# Side-chain changes in a minibinder against an HTH lysR-type domain-containing protein

The target is an HTH lysR-type domain-containing protein.

Target sequence: MNLARFDLVTLGLFVAVARLGSISAGARQSHLAVAAASKRISDLEAAVGAPLLYRHAAGVELTEAGQACFRHAVGILQDVERMAGALSDFAAGTRGLVRVWANTSSITQFLADDLAAFMLANPAIRIALEEQDSGDIVAALRENRADLGIFAAGTPCEGLQSFDYREDDLALVTPRGHPLAGRKQVHFADAVDFDFVSLPPGTSLAAQLVDESLRLGKPLRLRIQVRSFEAVCRMVASGLGVGVLPRIAAQSHVSSLPGAGLALVALQDGWAHRRLLVGVRDPDALTSSARLLMTHLLGNPAAL

Starting binder sequence: MSEEEREVFALAWQFAVVLARRGQRFSYEKLGSFEDPDDLYRYAVKSAEENGIVFSEREARLLRSLARAVERRRR

The predicted pose of the binder on its target:
Amino acid sequence: MNLARFDLVTLGLFVAVARLGSISAGARQSHLAVAAASKRISDLEAAVGAPLLYRHAAGVELTEAGQACFRHAVGILQDVERMAGALSDFAAGTRGLVRVWANTSSITQFLADDLAAFMLANPAIRIALEEQDSGDIVAALRENRADLGIFAAGTPCEGLQSFDYREDDLALVTPRGHPLAGRKQVHFADAVDFDFVSLPPGTSLAAQLVDESLRLGKPLRLRIQVRSFEAVCRMVASGLGVGVLPRIAAQSHVSSLPGAGLALVALQDGWAHRRLLVGVRDPDALTSSARLLMTHLLGNPAAL
Amino acid sequence: MSEEEREVFALAWQFAVVLARRGQRFSYEKLGSFEDPDDLYRYAVKSAEENGIVFSEREARLLRSLARAVERRRR
Repeated sequence: MNLARFDLVTLGLFVAVARLGSISAGARQSHLAVAAASKRISDLEAAVGAPLLYRHAAGVELTEAGQACFRHAVGILQDVERMAGALSDFAAGTRGLVRVWANTSSITQFLADDLAAFMLANPAIRIALEEQDSGDIVAALRENRADLGIFAAGTPCEGLQSFDYREDDLALVTPRGHPLAGRKQVHFADAVDFDFVSLPPGTSLAAQLVDESLRLGKPLRLRIQVRSFEAVCRMVASGLGVGVLPRIAAQSHVSSLPGAGLALVALQDGWAHRRLLVGVRDPDALTSSARLLMTHLLGNPAAL
Repeated sequence: MSEEEREVFALAWQFAVVLARRGQRFSYEKLGSFEDPDDLYRYAVKSAEENGIVFSEREARLLRSLARAVERRRR
């Protein structure tokens, strides 16, 4: 068997072709002309002595030999990434940069304080922080546009490893004199008939509330749509309705708003008890700086 | 704002939120602005078709509910 045909460019191409279902798409991702990509795949099949792809008008599919090649190629490419991660501390260009993508809930509730403590303890390490929706964070991790991601549990994250970070509980926010304000806790069903202040379409919070209102058979009585947690709190404080927000983020706004006062009421609903995760593509491929940050975010070693 | 008007915009917002999960971007203000429910239907269906979306049974029910609210407001 000619092992020279198992070079990393060819293995990377083969994996891309298998995942995308198309030689032309895999070639584009690998920065190869389609003819050169097709030749590399054919040469690989010749070296193996068996076809690795079924080719048809709709694209390509893996043969049984192709599935074996795919599993091994993925492992080899992962080991190359792990080697690059281990060697990064010796490269002049490493400079201790860690790319972090995080959702709004994590930043506003926990991550800002955790990053501040980390950066004070590690002044040579730089952090590039991006705020994005959980789905975009997962995509960025897969595409190696971020080293670490913090996102909502329940986000599809196949091909990543994830670890528990923090609880992300939702609470009802009301004016202080509201009928529900004096309760220790409520179900969302107790609140659904009041006027709501809510975030716009496209946010995961709006989607969650609509899902629950549909389950109850009662559309939300939207009074006003606003774009931030602070704006929700201000409109609620002005008497325009109630809202549902992450508890800790809402608590900070409740403490900072003068005058009218707000109340937070715990939600009993199971869906209101959410978790935030730290996600990585491969923890063994992290640079030393990214690993140090991940360890800090997960607490002491026992938090793993 | 009348109760009928509030119902229309609540249902429009709900529909817009459900469709946003599929990448269809509706303005709930635009959806709620129609006086004729047939115009609303044509707008919503045409916009979704241009985006490659065929409404699910649930989404079609939500659109029908919005259209009925638009009709009630018109009367």

All structures and shifts in binding described here are computed predictions, not measurements.

## A10R/L11S

The starting design serves as the baseline, and A10R/L11S alters its first helix. Binder Ala10 grazes target Leu220, Arg221 and Leu222, while binder Leu11 rests on target Pro219. The variant is predicted to bind far worse, and no reliable pose emerges. Arginine may be too large here and repelled by target Arg221, although removing the leucine could also matter.

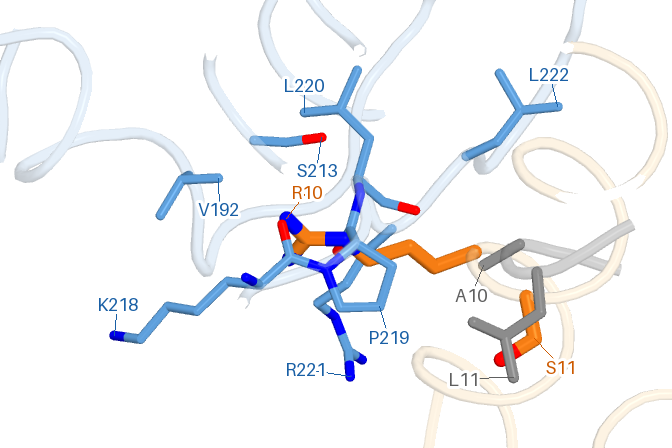
A10R/L11S overlaid on the baseline pose near target Pro219 to Leu222, with old side chains gray, new ones orange and target residues blue. In every panel, a dashed line is a polar contact in that particular model; a bond that most other predictions lack is treated as absent in the text.

## Q14A

Q14A shortens binder Gln14, which lies against target Leu214 and Pro219. Predicted affinity decreases sharply. Ala14 only brushes target Val210, and a new salt bridge from binder Arg58 to target Asp211 does not compensate. A methyl group probably leaves too much of this largely nonpolar patch uncovered.

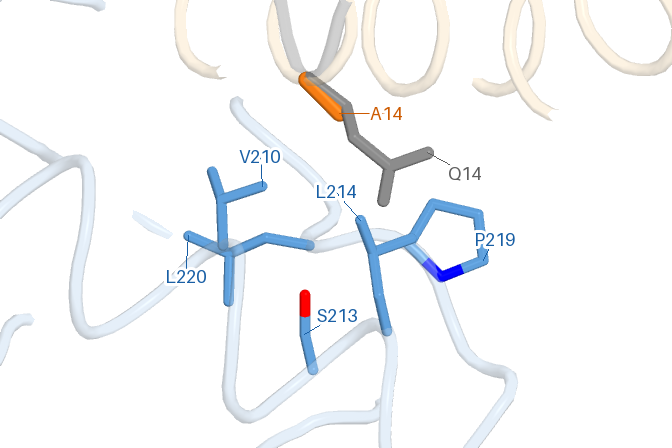
Q14A beside target Val210, Leu214 and Pro219.

## V17W

Binder Val17, changed here to tryptophan, sits among target Pro201, Ala206, Ala207 and Val210. The modelled interface deteriorates severely, and the binder can no longer be placed with confidence. These small nonpolar residues likely form a hollow too shallow for an indole ring.

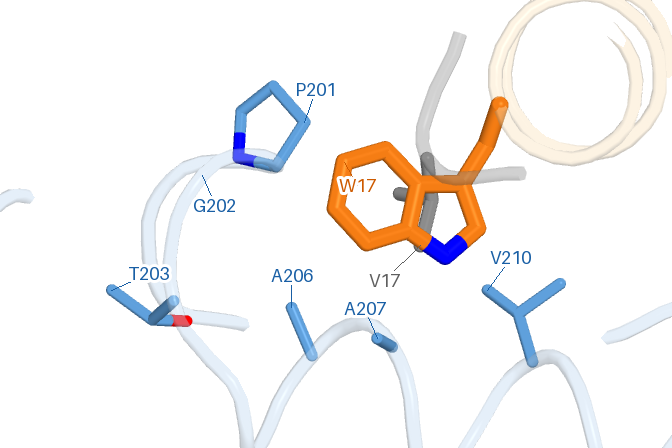
V17W among target Pro201, Ala206, Ala207 and Val210.

## R6A/A20Y

R6A/A20Y replaces binder Arg6, which forms a salt bridge with target Asp195 but lies near the like charges of Arg221 and Arg223, and binder Ala20, which touches target Pro201. Predicted binding is much worse.

Ala6 has no lasting contact, while Tyr20 covers target Pro201 and Gly202. Other contacts shift: binder Trp13 gains a hydrogen bond to the target Leu199 backbone, and binder Glu3 loses its salt bridge with target Arg221. The lost ion pairs may outweigh the gains, or the tyrosine may displace the helix.

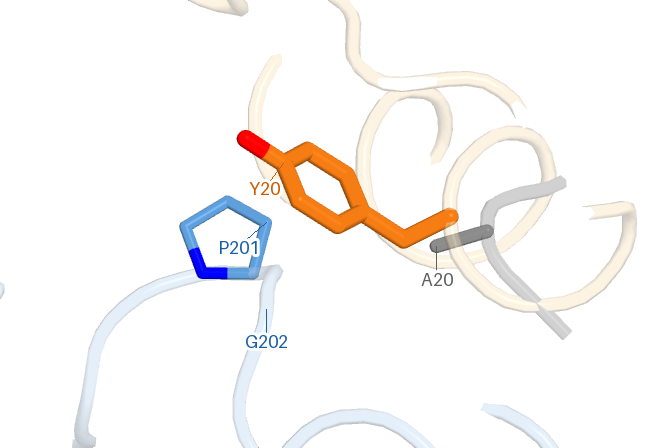
A20Y near target Pro201 and Gly202, with the baseline binder overlaid on the variant's pose.

## W13Y/R21W

In W13Y/R21W, the first change affects binder Trp13, which contacts target Ser198, Pro201, Ala206, Val210, Leu220 and Leu222 and hydrogen-bonds to Gln225. The second affects binder Arg21, which lies on target Ala207 and pairs with Asp211. A large decrease in predicted affinity follows, with no dependable pose. Tyrosine may underfill the tryptophan site, and Trp21 cannot form a salt bridge, but the two effects are not separable.

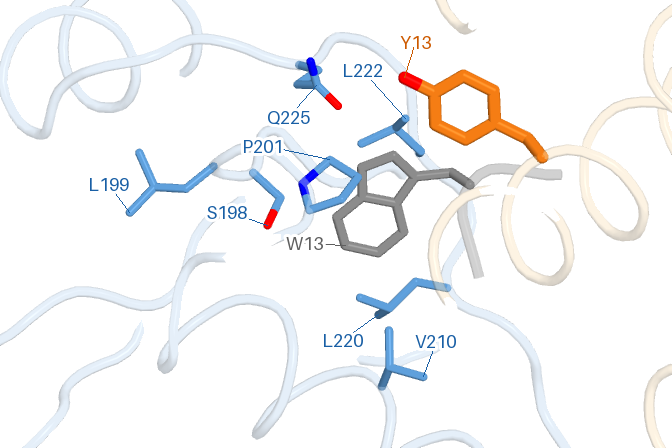
W13Y overlaid on the baseline pose among target Pro201, Val210, Leu222 and Gln225.

## A10Y

A10Y changes only binder Ala10, which makes marginal contact with target Leu220, Arg221 and Leu222. This variant is predicted to bind much worse and lacks a well-defined binding mode. Taken with the earlier arginine variant, it suggests that the helix passes too close to the target loop here to admit a large side chain.

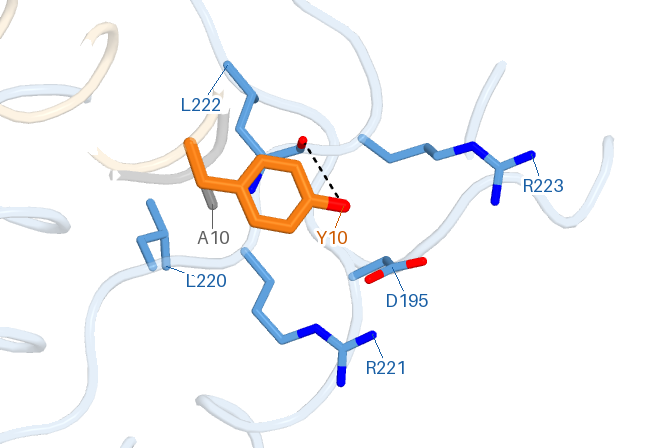
A10Y facing target Asp195 and Leu220 to Arg223.

## E3L/L11K

E3L/L11K replaces binder Glu3, the salt-bridge partner of target Arg221, and binder Leu11, which contacts target Pro219. The modelled interface deteriorates greatly, leaving the binder's position uncertain. Both changes make the binder more positive near an arginine-bearing target loop, which may be unfavorable. As in A10R/L11S, losing the leucine's nonpolar contact is another possible cause.

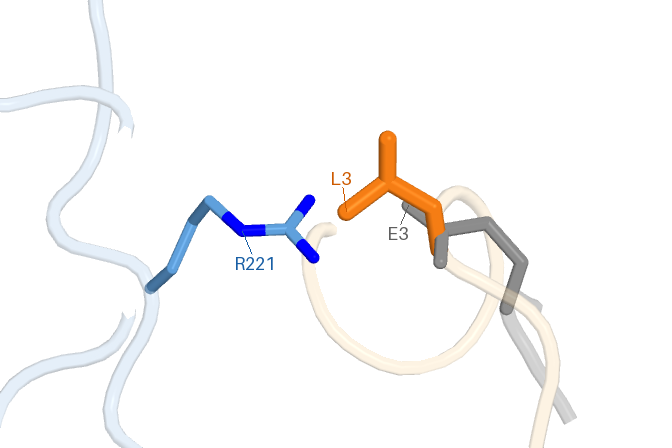
E3L overlaid on the baseline pose beside target Arg221.

## V17I

V17I adds one carbon to binder Val17, where it meets target Pro201, Ala206, Ala207 and Val210. Predicted affinity decreases steeply, and no trustworthy pose remains. Since isoleucine preserves valine's branched, nonpolar character, size or shape is the likely problem. This agrees with V17W in suggesting a site with little spare room.

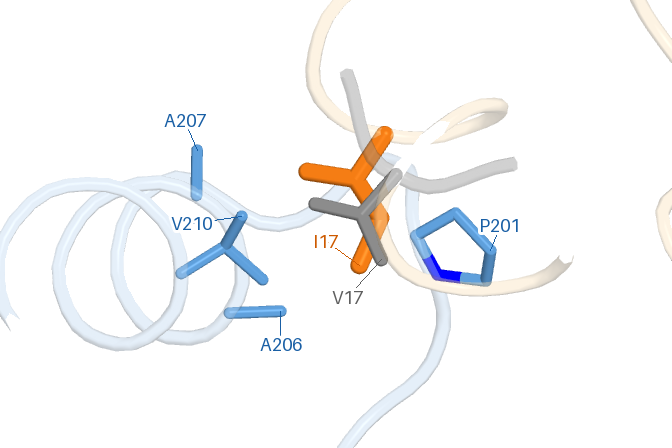
V17I against target Pro201, Ala206, Ala207 and Val210.

## V18A

V18A trims binder Val18, which only skims target Val210 and Leu214. The variant is predicted to bind far worse, with no settled placement on the target. Such light contacts do not explain the size of the loss. Valine may instead support neighboring side chains or the binder's own fold.

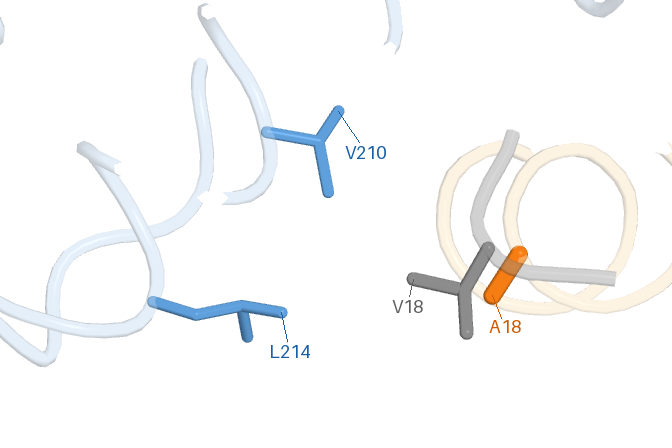
V18A overlaid on the baseline pose near target Val210 and Leu214.

## R6M/A16P

R6M/A16P replaces binder Arg6, which pairs with target Asp195, and binder Ala16, which lies at the edge of target Pro201. The deterioration in the modelled interface is large, and the pose is unresolved. Proline lacks the backbone NH needed for helical hydrogen bonding and may distort the main binding helix. Methionine also forfeits the salt bridge, so either change could contribute.

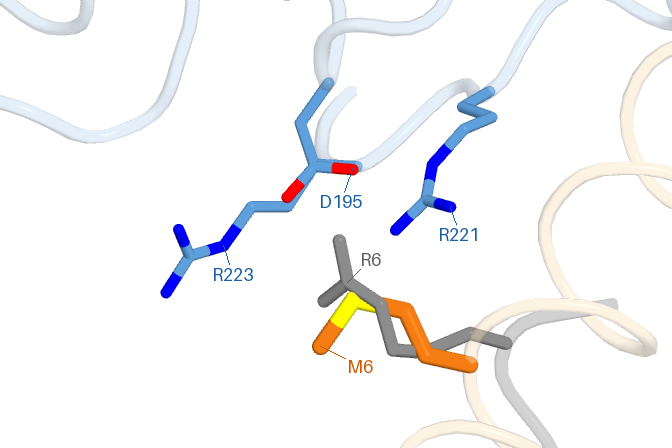
R6M near target Asp195, Arg221 and Arg223.

## R6K/V18I

R6K/V18I keeps the charge of binder Arg6, which bridges to target Asp195, and enlarges binder Val18, which grazes target Val210 and Leu214. Predicted affinity decreases greatly.

Lys6 misses Asp195 yet stays near the positive target Arg223, and the salt bridge from binder Glu3 disappears. Ile18 now rests on target Leu214, and binder Gln14 gains hydrogen bonds to target Ser213 and the Leu220 backbone. Charge alone may not substitute for arginine's reach and geometry, although no variant changes Arg6 by itself.

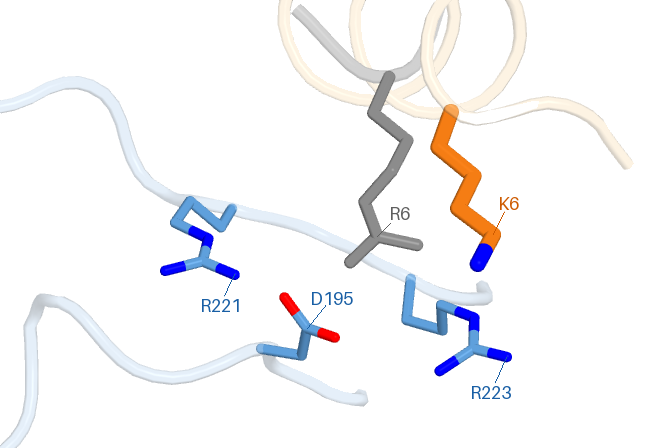
R6K beside target Asp195, Arg221 and Arg223.

## Y28L

Y28L alters the binder's second helix, where Tyr28 lies against target Leu222 and Gln225. Predicted affinity is essentially unchanged, and the starting design remains the baseline.

Leu28 contacts target Pro201 instead, while binder Phe9 takes up contact with target Leu222, perhaps compensating for the missing ring. The bridge from binder Glu3 to target Arg221 is also lost, suggesting that it is dispensable.

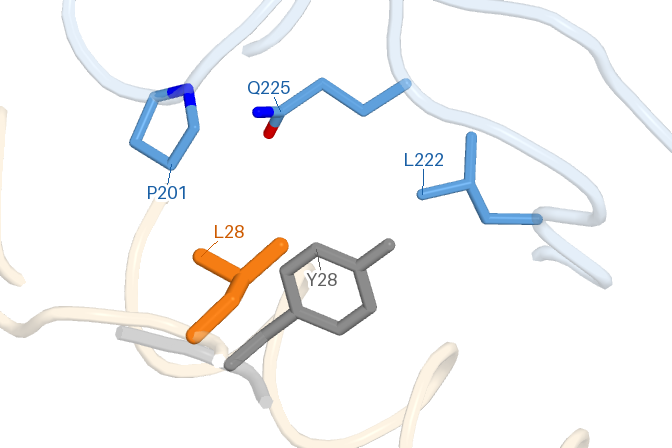
Y28L with target Pro201, Leu222 and Gln225.

## E4K/A10S

E4K/A10S reverses the charge of binder Glu4, which has no persistent target contact, and adds a hydroxyl to binder Ala10, which brushes target Leu220, Arg221 and Leu222. The modelled interface improves, and both changes enter the baseline.

Ser10 sits against target Leu222 and hydrogen-bonds to the backbone of Leu220 and Leu222. Binder Gln14 trades target Leu214 for Val210 and Leu220, also bonding to the latter's backbone. Binder Glu3 loses its salt bridge, and binder Leu11 its contact with target Pro219. Serine plausibly fits the narrow gap while satisfying exposed backbone groups, but a contribution from Lys4, which still makes no stable contact, cannot be excluded.

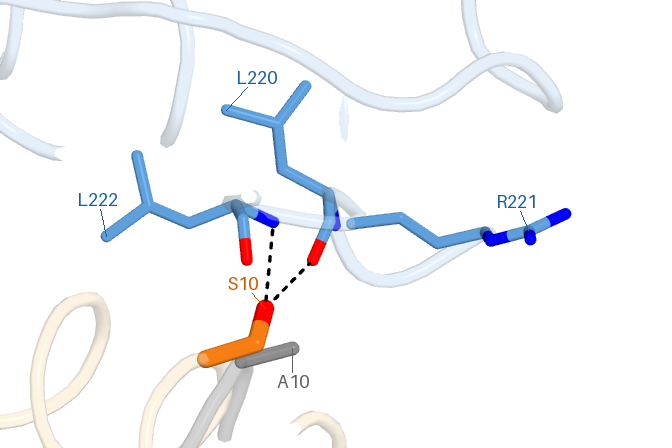
A10S alongside target Leu220, Arg221 and Leu222.

## S10N/L62Y

On the E4K/A10S baseline, S10N/L62Y replaces binder Ser10, bonded to the target loop backbone, and binder Leu62, which reaches target Leu214 from the fourth helix. The variant is predicted to bind much worse.

Asn10 contacts target Arg221 and Leu222 but retains only the backbone bond to Leu220. Tyr62 spreads over target Val210, Ser213, Leu214 and Pro219 and also bonds to the Leu220 backbone. Meanwhile, binder Gln14 loses target Val210 and Pro219, and binder Arg58 loses the salt bridge it makes with target Asp211 in this baseline. The larger side chains may displace interactions worth more than those they add.

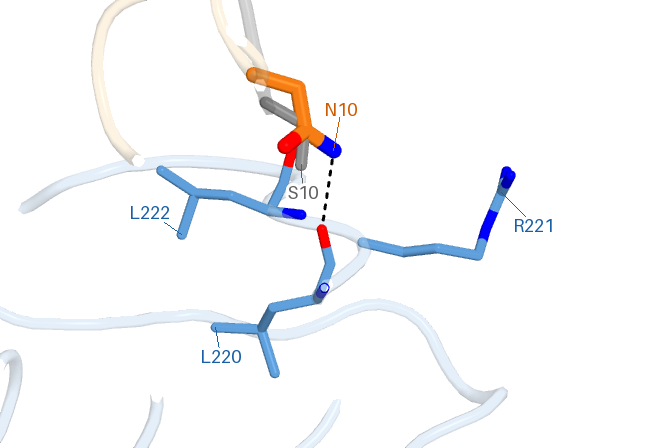
S10N next to target Leu220, Arg221 and Leu222.

## A20D/L62H

A20D/L62H puts polar side chains in place of binder Ala20, on target Pro201, and binder Leu62, on target Leu214. The modelled interface deteriorates sharply.

Asp20 shifts to target Gly202 and hydrogen-bonds to its backbone. His62 stays on target Leu214, but binder Arg58 loses both that residue and target Asp211. Removing polar groups from water near nonpolar surfaces may cost more than the new bond returns, though each change's share is unknown.

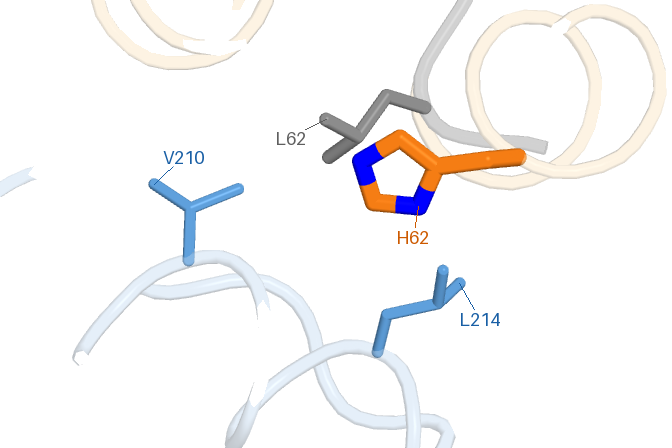
L62H near target Val210 and Leu214, with the baseline binder overlaid on the variant's pose.

## Q14R/V18S

Q14R/V18S changes binder Gln14, which now contacts target Val210, Pro219 and Leu220 and bonds to the Leu220 backbone, and binder Val18, in light contact with target Val210 and Leu214. Predicted affinity decreases by a wide margin, and no credible pose is found. Arginine may be too long or too highly charged for this site, but V18A suggests that losing the valine could be enough.

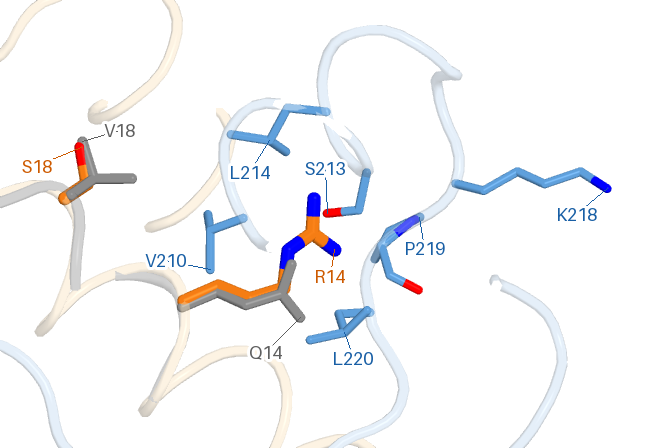
Q14R/V18S overlaid on the baseline pose near target Val210, Leu214, Pro219 and Leu220.

## Q14N

Q14N keeps the amide of binder Gln14 but shortens it by one methylene where it meets target Val210, Pro219 and Leu220. Predicted affinity increases, and the change joins the baseline.

Asn14 preserves those contacts and the hydrogen bond to the target Leu220 backbone. Binder Leu11 regains target Pro219, and binder Tyr28 picks up target Leu222. Because the partners of position 14 are unchanged, the benefit may come from a shorter side chain letting the binder settle more closely.

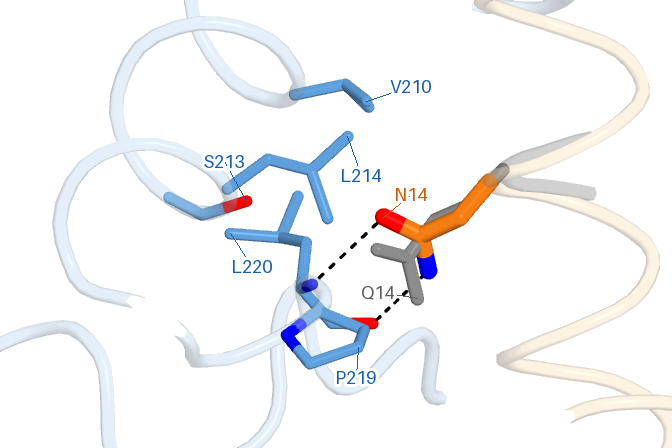
Q14N among target Val210, Pro219 and Leu220.

## The combined design: E4K/A10S/Q14N

The best design overall carries E4K/A10S/Q14N. It is predicted to bind far better than the starting design, and its interface is modelled with confidence.

Final sequence: MSEKEREVFSLAWNFAVVLARRGQRFSYEKLGSFEDPDDLYRYAVKSAEENGIVFSEREARLLRSLARAVERRRR

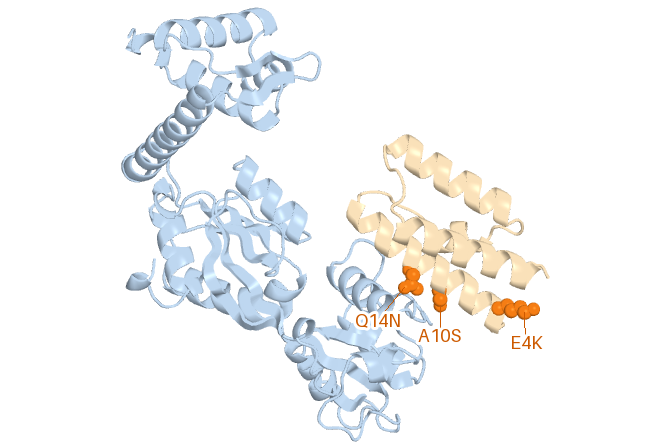
The final complex, with the target pale blue, the binder pale orange and the E4K/A10S/Q14N side chains as orange spheres.

## What the predictions favor

The predictions favor a helix fitted closely to a mostly nonpolar target surface. Binder Trp13 provides a large aromatic anchor among target Pro201, Val210, Leu220 and Leu222, with a hydrogen bond to Gln225. Position 17 favors compact valine, with even isoleucine apparently too large, and Val18 is worth keeping despite its slight contact. Binder Leu11 and Leu62 cover target Pro219 and Leu214, respectively, while binder Ala16 and Ala20 lie against target Pro201. Position 28 accepts either tyrosine or leucine.

Facing the target loop backbone, short neutral polar side chains are favored: in the final model, binder Ser10 bonds to target Leu222 and binder Asn14 to target Leu220. Only the asparagine's benefit is established by a single change. Salt bridges complete the interface, from binder Arg6 to target Asp195 and from binder Arg21 and Arg58 to target Asp211.

Single changes argue against bulk at binder positions 10 and 17 and against alanine at 14 or 18. Paired changes caution, less decisively, against proline within the first helix and against replacing Arg6, Leu11, Trp13, Ala20, Arg21 or Leu62. Extra contacts do not raise predicted affinity by themselves, and modest adjustments that preserve the nonpolar core fare best.